# Tuning a minibinder against enhancer of rudimentary homolog

The target is enhancer of rudimentary homolog from Batrachochytrium dendrobatidis.

Target sequence: MERQTRSWVEQGMKGTLKKDQHTILLLQAETTQRVWADFSTVEQAMEELISYFEHSLKEKAPNKLTLKYQIADFNRYIDTTPDIGCLVFDHETKSYVPHDKTWIKKQVFTMLRGIVVNK

Starting minibinder: MTIKFVLEYDKELDKYFLYLAYEVNGNQFEFLLHEADTEEEALNYFETEVKKVFPYHDFELEFV

Every structure and every verdict on binding here comes from a prediction, with nothing measured.

## The binder's strands and neighboring helix

The first mutant is Phe29Met, in the binder's third strand, where Phe29 rests against the target's Glu54, Leu57, Leu67 and Tyr69. Swap in methionine and the binder ends up weaker in the prediction. Met29 keeps the other contacts but misses target Leu57, so a flexible chain probably fills this spot less well than a broad ring.

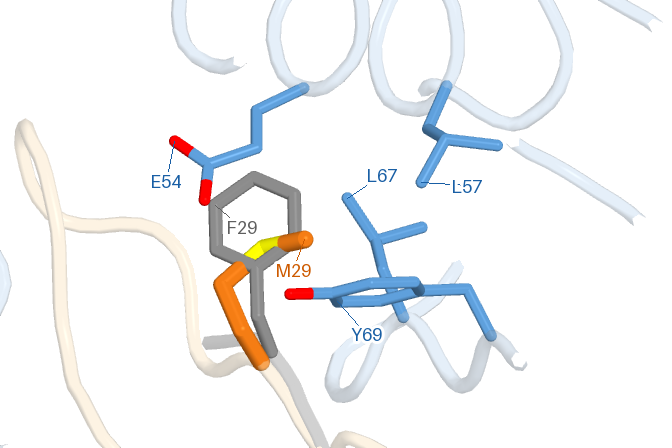
Phe29Met, with the old side chain in gray, the new one in orange, and target Glu54, Leu57, Leu67 and Tyr69 in blue. The close-ups each come from a single predicted structure, whose polar contacts are dashed; the description keeps to bonds found in a majority of the models.

Next is Glu8Asp+Leu20Glu+Leu33Ile. In the starting binder, Glu8 forms a salt bridge with target Lys68, Leu20 touches target Trp8 and Ile115, and Leu33 meets target Val116. The combination leaves predicted binding far weaker, with no reliable placement on the target. Putting a charge beside hydrophobic residues is a plausible cause, though the changes can't be judged separately.

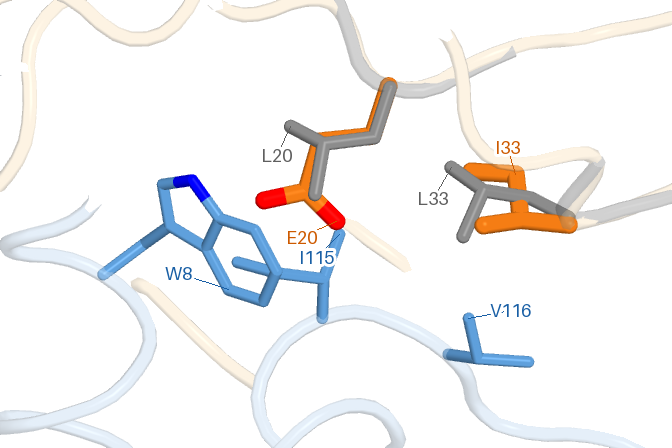
Leu20Glu and Leu33Ile overlaid on the earlier pose, near target Trp8, Ile115 and Val116.

Phe31Met+Leu33Pro alters the third strand, where Phe31 lies against target Tyr69, Gln70, Ile71 and Leu112, and Leu33 against target Val116. This pair makes for a much worse predicted binder, and no trustworthy complex emerges. Proline lacks a backbone NH and may distort the strand, while losing the ring at 31 could also be costly.

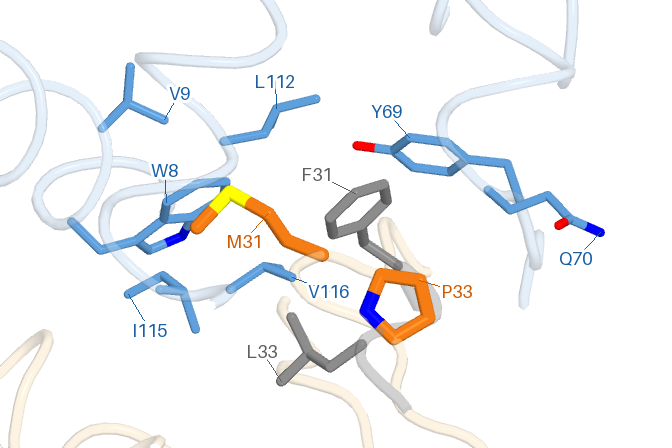
Phe31Met and Leu33Pro overlaid on the earlier pose, with target Tyr69, Gln70, Leu112, Ile115 and Val116.

Asn25Val+Glu49Leu replaces a loop residue with no lasting target contact and a helix residue that just grazes target Val117. Predicted binding under this pair is impaired. Val25 still has no steady partner, Leu49 reaches target Ile115, and binder Asn27 gains a hydrogen bond to target Lys58. Those gains don't explain the decline.

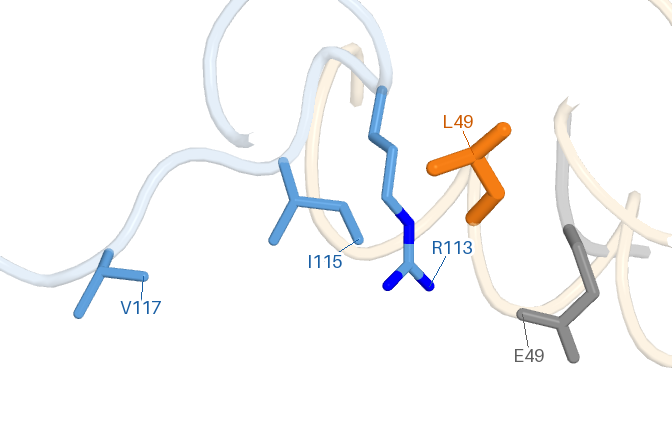
Glu49Leu beside target Arg113, Ile115 and Val117.

Gln28Leu changes a third-strand residue that touches and hydrogen-bonds to target Thr66 while pairing its backbone with target Leu67. Swap in leucine and the binder is expected to bind much like the starting design. The backbone pairing survives, and Leu28 lies against target Leu65 and Thr66. The lost hydrogen bond is either dispensable or offset by the new packing.

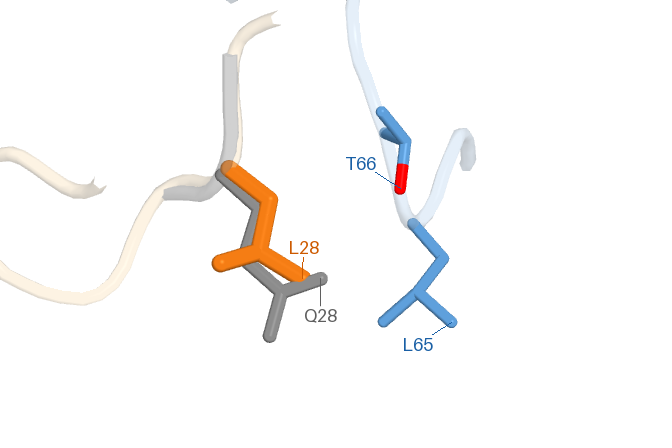
Gln28Leu next to target Leu65 and Thr66.

Tyr45Leu sits in the binder's helix, where the tyrosine only brushes target Val116 and Val117. The change leaves a weaker predicted binder. Leu45 makes no persistent contact with the target. So little is lost that the ring may matter more for supporting the binder's own fold.

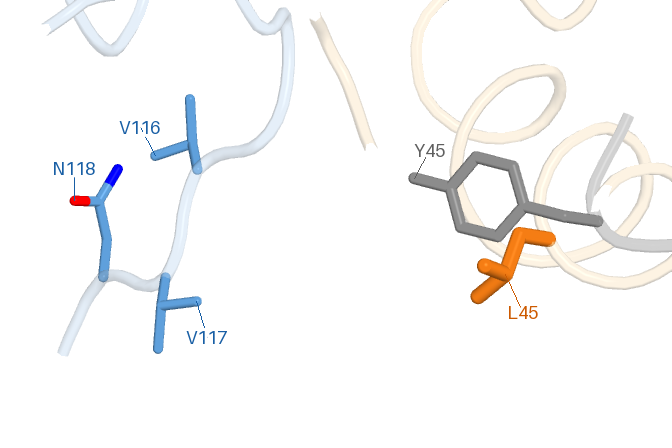
Tyr45Leu with target Val116, Val117 and Asn118.

Gln28Arg+Phe31Tyr+Val53Ala takes in the glutamine bonded to target Thr66, the ring beside target Tyr69 and Leu112, and a helix valine touching target Gly114 and Ile115. Against the target, this makes for an essentially unchanged binder in the prediction, so the starting design remains the best so far. Arg28 loses the bond to Thr66 but keeps its backbone pairing, Tyr31 retains the old ring's partners, and Ala53 touches only target Ile115. Position 31 seems to accept an added hydroxyl, although opposing effects could be cancelling.

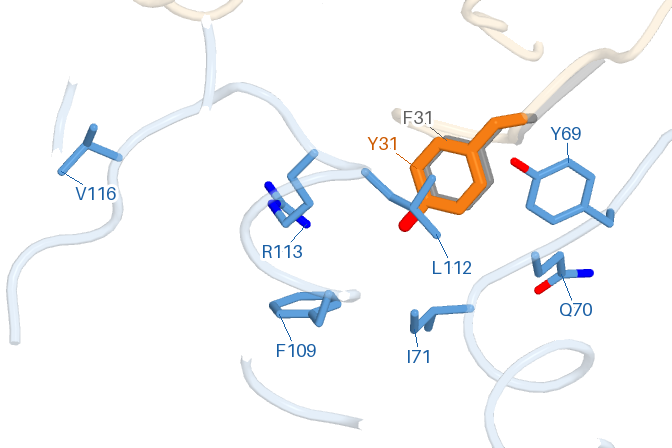
Phe31Tyr among target Tyr69, Gln70, Ile71, Phe109 and Leu112.

## The second strand and the surface around target Tyr69

In Met1Asp+Leu20His, the outgoing methionine touches target Ser7, and the leucine touches target Trp8 and Ile115. Predicted binding under these changes is improved, and both carry forward as the best design so far. Asp1 has no steady partner, His20 keeps only target Ile115, and binder Tyr22 also loses contact with target Trp8. The contacts offer no clear reason for the gain, and neither change can take the credit alone.

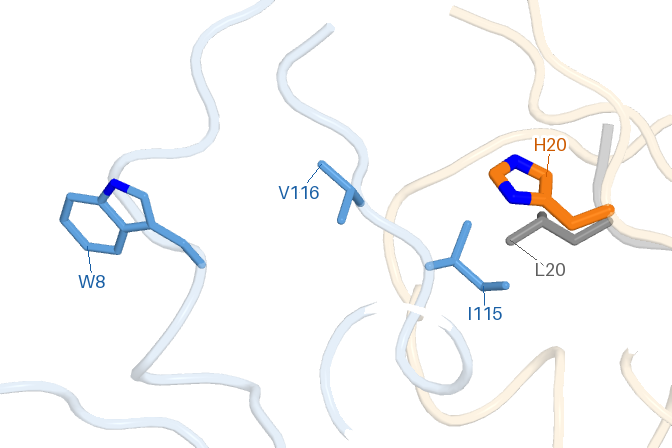
Leu20His near target Trp8, Ile115 and Val116.

Tyr22Phe removes the hydroxyl from a second-strand residue that both presses against and hydrogen-bonds to target Glu54 and Tyr69. Swap in phenylalanine and the modelled binder ends up weaker than the best design so far. The ring keeps its neighbors, but the hydrogen bonds disappear. Binder Phe29 also loses target Leu57, and binder Val53 loses target Gly114, which suggests that the hydroxyl helps seat the wider interface.

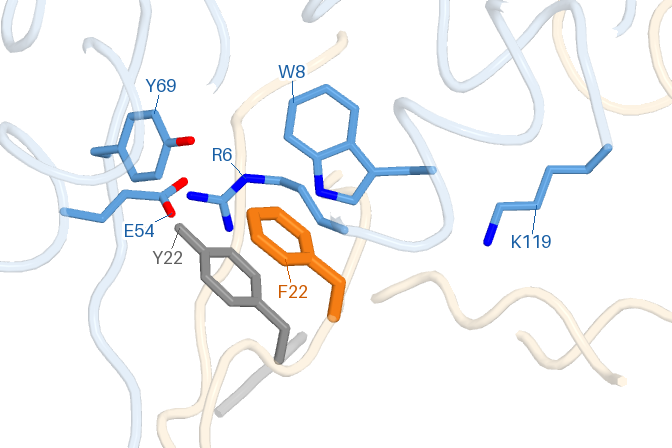
Tyr22Phe with target Glu54, Tyr69, Arg6 and Trp8.

Glu30Asp+Phe31Lys returns to the third strand. Glu30 touches target Thr66 and Lys68 and pairs its backbone with target Leu67 and Tyr69, while Phe31 now contacts target Tyr69, Gln70, Ile71, Leu112 and Arg113. The pair leaves predicted binding weaker. The binder shifts position, with Asp30 keeping the same partners and Lys31 holding on only to target Tyr69. That hints at lysine being a poor match for a largely hydrophobic patch, though it isn't tested alone.

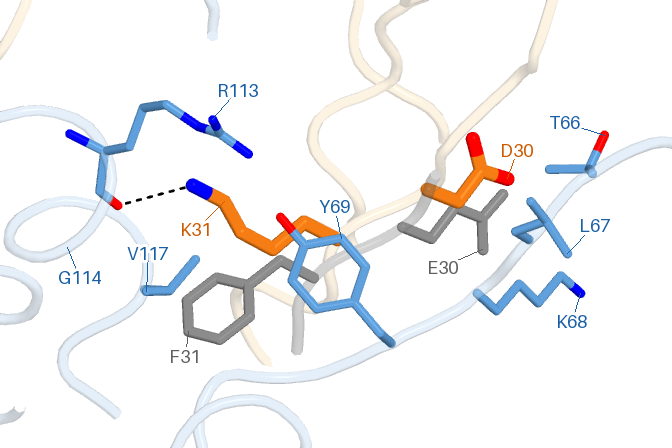
Glu30Asp and Phe31Lys with target Thr66, Leu67, Lys68, Tyr69 and Arg113.

Glu8Trp+Phe31Thr replaces that same ring along with the binder's salt-bridge partner for target Lys68. Against the target, it makes for a far worse predicted binder. There is no dependable bound structure to inspect. Tryptophan can't form the salt bridge and threonine is probably too small to cover the ring's patch, so either could contribute.

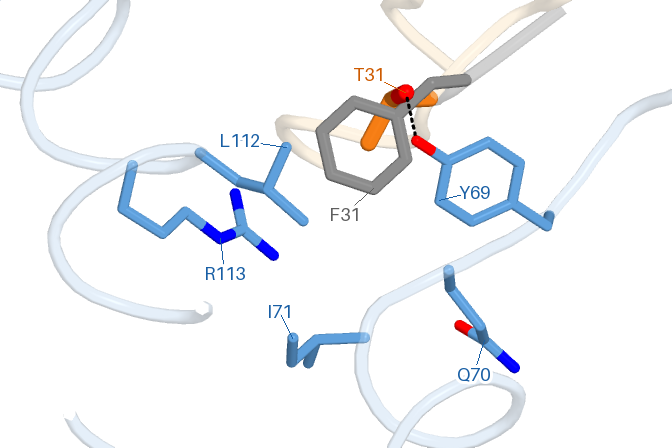
Phe31Thr with target Tyr69, Gln70, Ile71, Leu112 and Arg113.

## The helix end and the loops

Val53Ala now comes on its own, in a design where the valine touches target Gly114. Computed binding under this change is improved, and Ala53 joins the best design so far. It contacts target Val116 and Val117, while binder Tyr22 regains target Trp8. A smaller side chain may let the target's C-terminal stretch settle more comfortably. The same change was part of a neutral combination earlier, so its benefit may depend on the surrounding sequence.

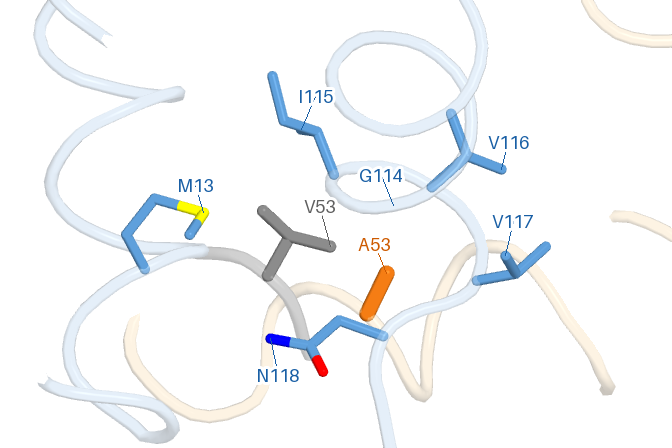
Val53Ala beside target Gly114, Ile115, Val116 and Val117.

His57Tyr changes a binder loop residue that leans on target Gln11. Swap in tyrosine and the binder is predicted to bind about as well as the best design so far, so histidine stays. Tyr57 meets the same glutamine, and apparently either ring will do.

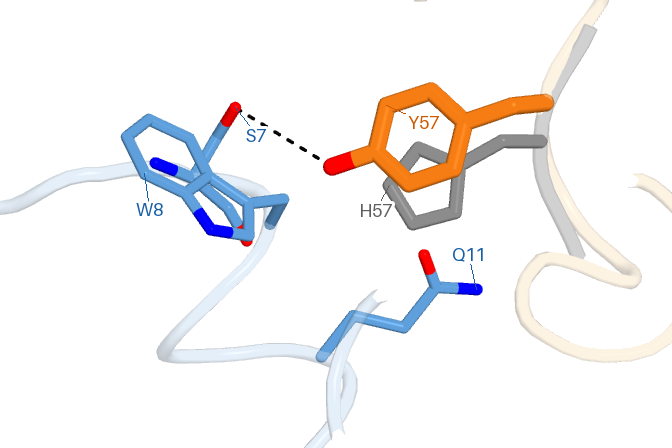
His57Tyr near target Ser7, Trp8 and Gln11.

Val24Ser+Phe54Trp+Pro55Lys spans the binder's second strand and the loop after its helix. Val24 skims target Arg6 and Glu54, Phe54 rests on target Ile115, and Pro55 has no regular partner. The trio leaves a stronger predicted binder and is carried forward whole.

Ser24 hydrogen-bonds to target Glu54, Trp54 lies against target Arg113 and Gly114, and Lys55 finds no steady contact. Binder Phe31 picks up target Phe109 and binder Ala53 picks up target Gly114, while binder Tyr22 loses target Trp8 again. Both the new hydrogen bond and the broader ring are plausible contributors, but neither is isolated.

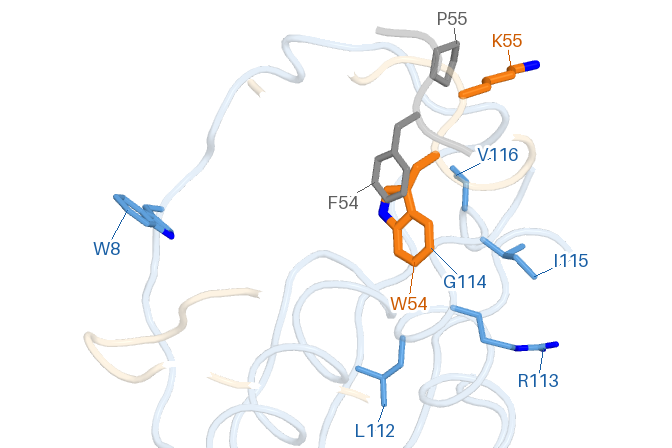
Phe54Trp and Pro55Lys with target Leu112, Arg113, Gly114 and Ile115.

Asn25Gln lengthens a binder loop residue that only just reaches target Ser51. It makes for a practically unchanged binder in the prediction and isn't kept. Gln25 brushes target Ser51 and Glu54, probably too lightly to matter.

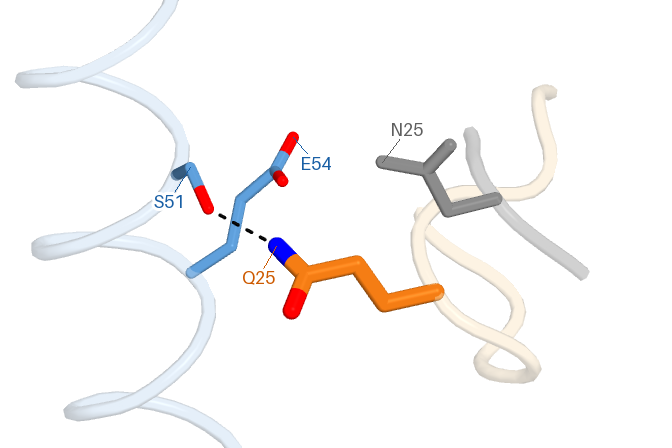
Asn25Gln next to target Ser51 and Glu54.

## Around target Lys68 and Leu112

In Tyr19Phe+Asn25Thr, the second-strand tyrosine lies against target Lys68, and the asparagine again grazes target Ser51. Predicted binding under this pair is preserved, and the best design so far stands. Phe19 and Thr25 keep those respective contacts. Unlike the hydroxyl of binder Tyr22, that of Tyr19 makes no hydrogen bond to the target, which may be why it can go.

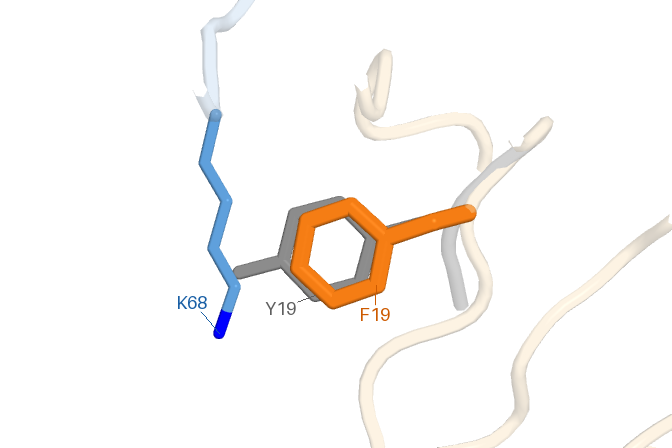
Tyr19Phe beside target Lys68.

Phe31Trp+Ala53Ile enlarges both the ring that touches target Tyr69, Gln70, Ile71, Phe109 and Leu112 and the alanine against target Gly114. Swap these in and the binder ends up far weaker in the prediction. It moves on the target: Trp31 trades target Ile71 and Phe109 for Arg113 and Val116, Ile53 meets target Val117, and binder Trp54 loses target Gly114. Extra bulk at either position, or both, probably spoils the fit.

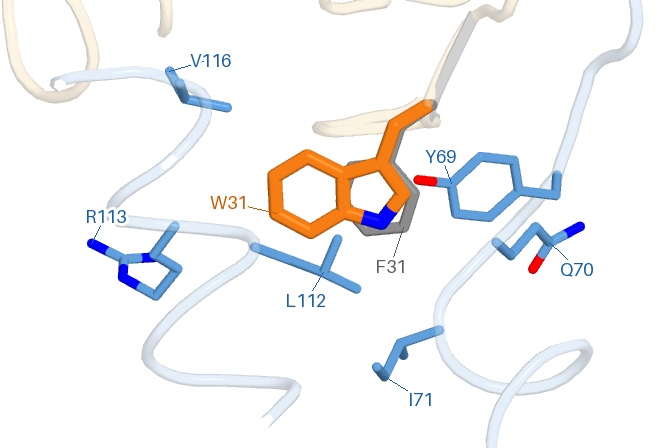
Phe31Trp with the old binder overlaid on the new pose, among target Tyr69, Gln70, Ile71, Leu112, Arg113 and Val116.

## The whole interface

The best design overall carries Met1Asp+Leu20His+Val24Ser+Val53Ala+Phe54Trp+Pro55Lys. It is predicted to bind far better than the starting design, with a confidently modelled interface.

Final sequence: DTIKFVLEYDKELDKYFLYHAYESNGNQFEFLLHEADTEEEALNYFETEVKKAWKYHDFELEFV

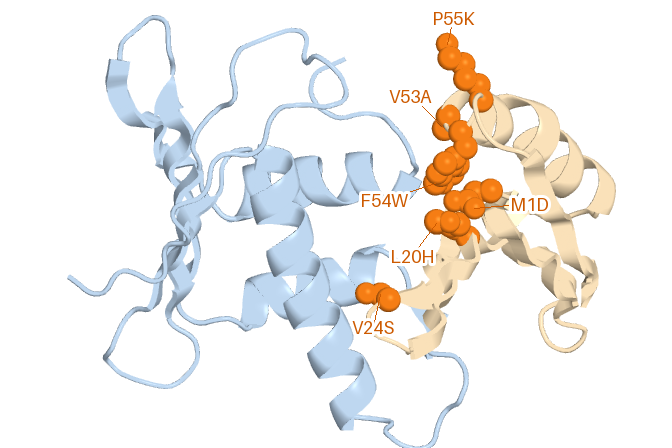
The final complex, with the target in pale blue, the binder in pale orange, and side chains that differ from the start as orange spheres.

The predictions favor a binder whose third strand pairs with target Leu67 and Tyr69 through the backbone of positions 28, 30 and 32. The side chain at 28 can vary, but the positions in between seem to need aromatic rings. Phenylalanine beats methionine at 29, and phenylalanine or perhaps tyrosine suits 31, facing target Ile71, Phe109 and Leu112. Every mutant with methionine, lysine, threonine or tryptophan at 31 fares worse, though each carries another change too.

Target Glu54 appears to want hydroxyl partners. Binder Tyr22 is the clearest case, and Ser24 adds a hydrogen bond as part of a favorable trio. Target Lys68 is met by binder Glu8 and a ring at 19, either tyrosine or phenylalanine. Near target Arg113 and Gly114, the predictions favor a small residue at binder position 53 and are compatible with tryptophan at 54.

Avoid removing the hydroxyl at binder position 22 or replacing Tyr45 with leucine. On the less direct evidence of combined changes, also be wary of proline in the third strand, an acid at 20, extra bulk at 53 and replacing Glu8.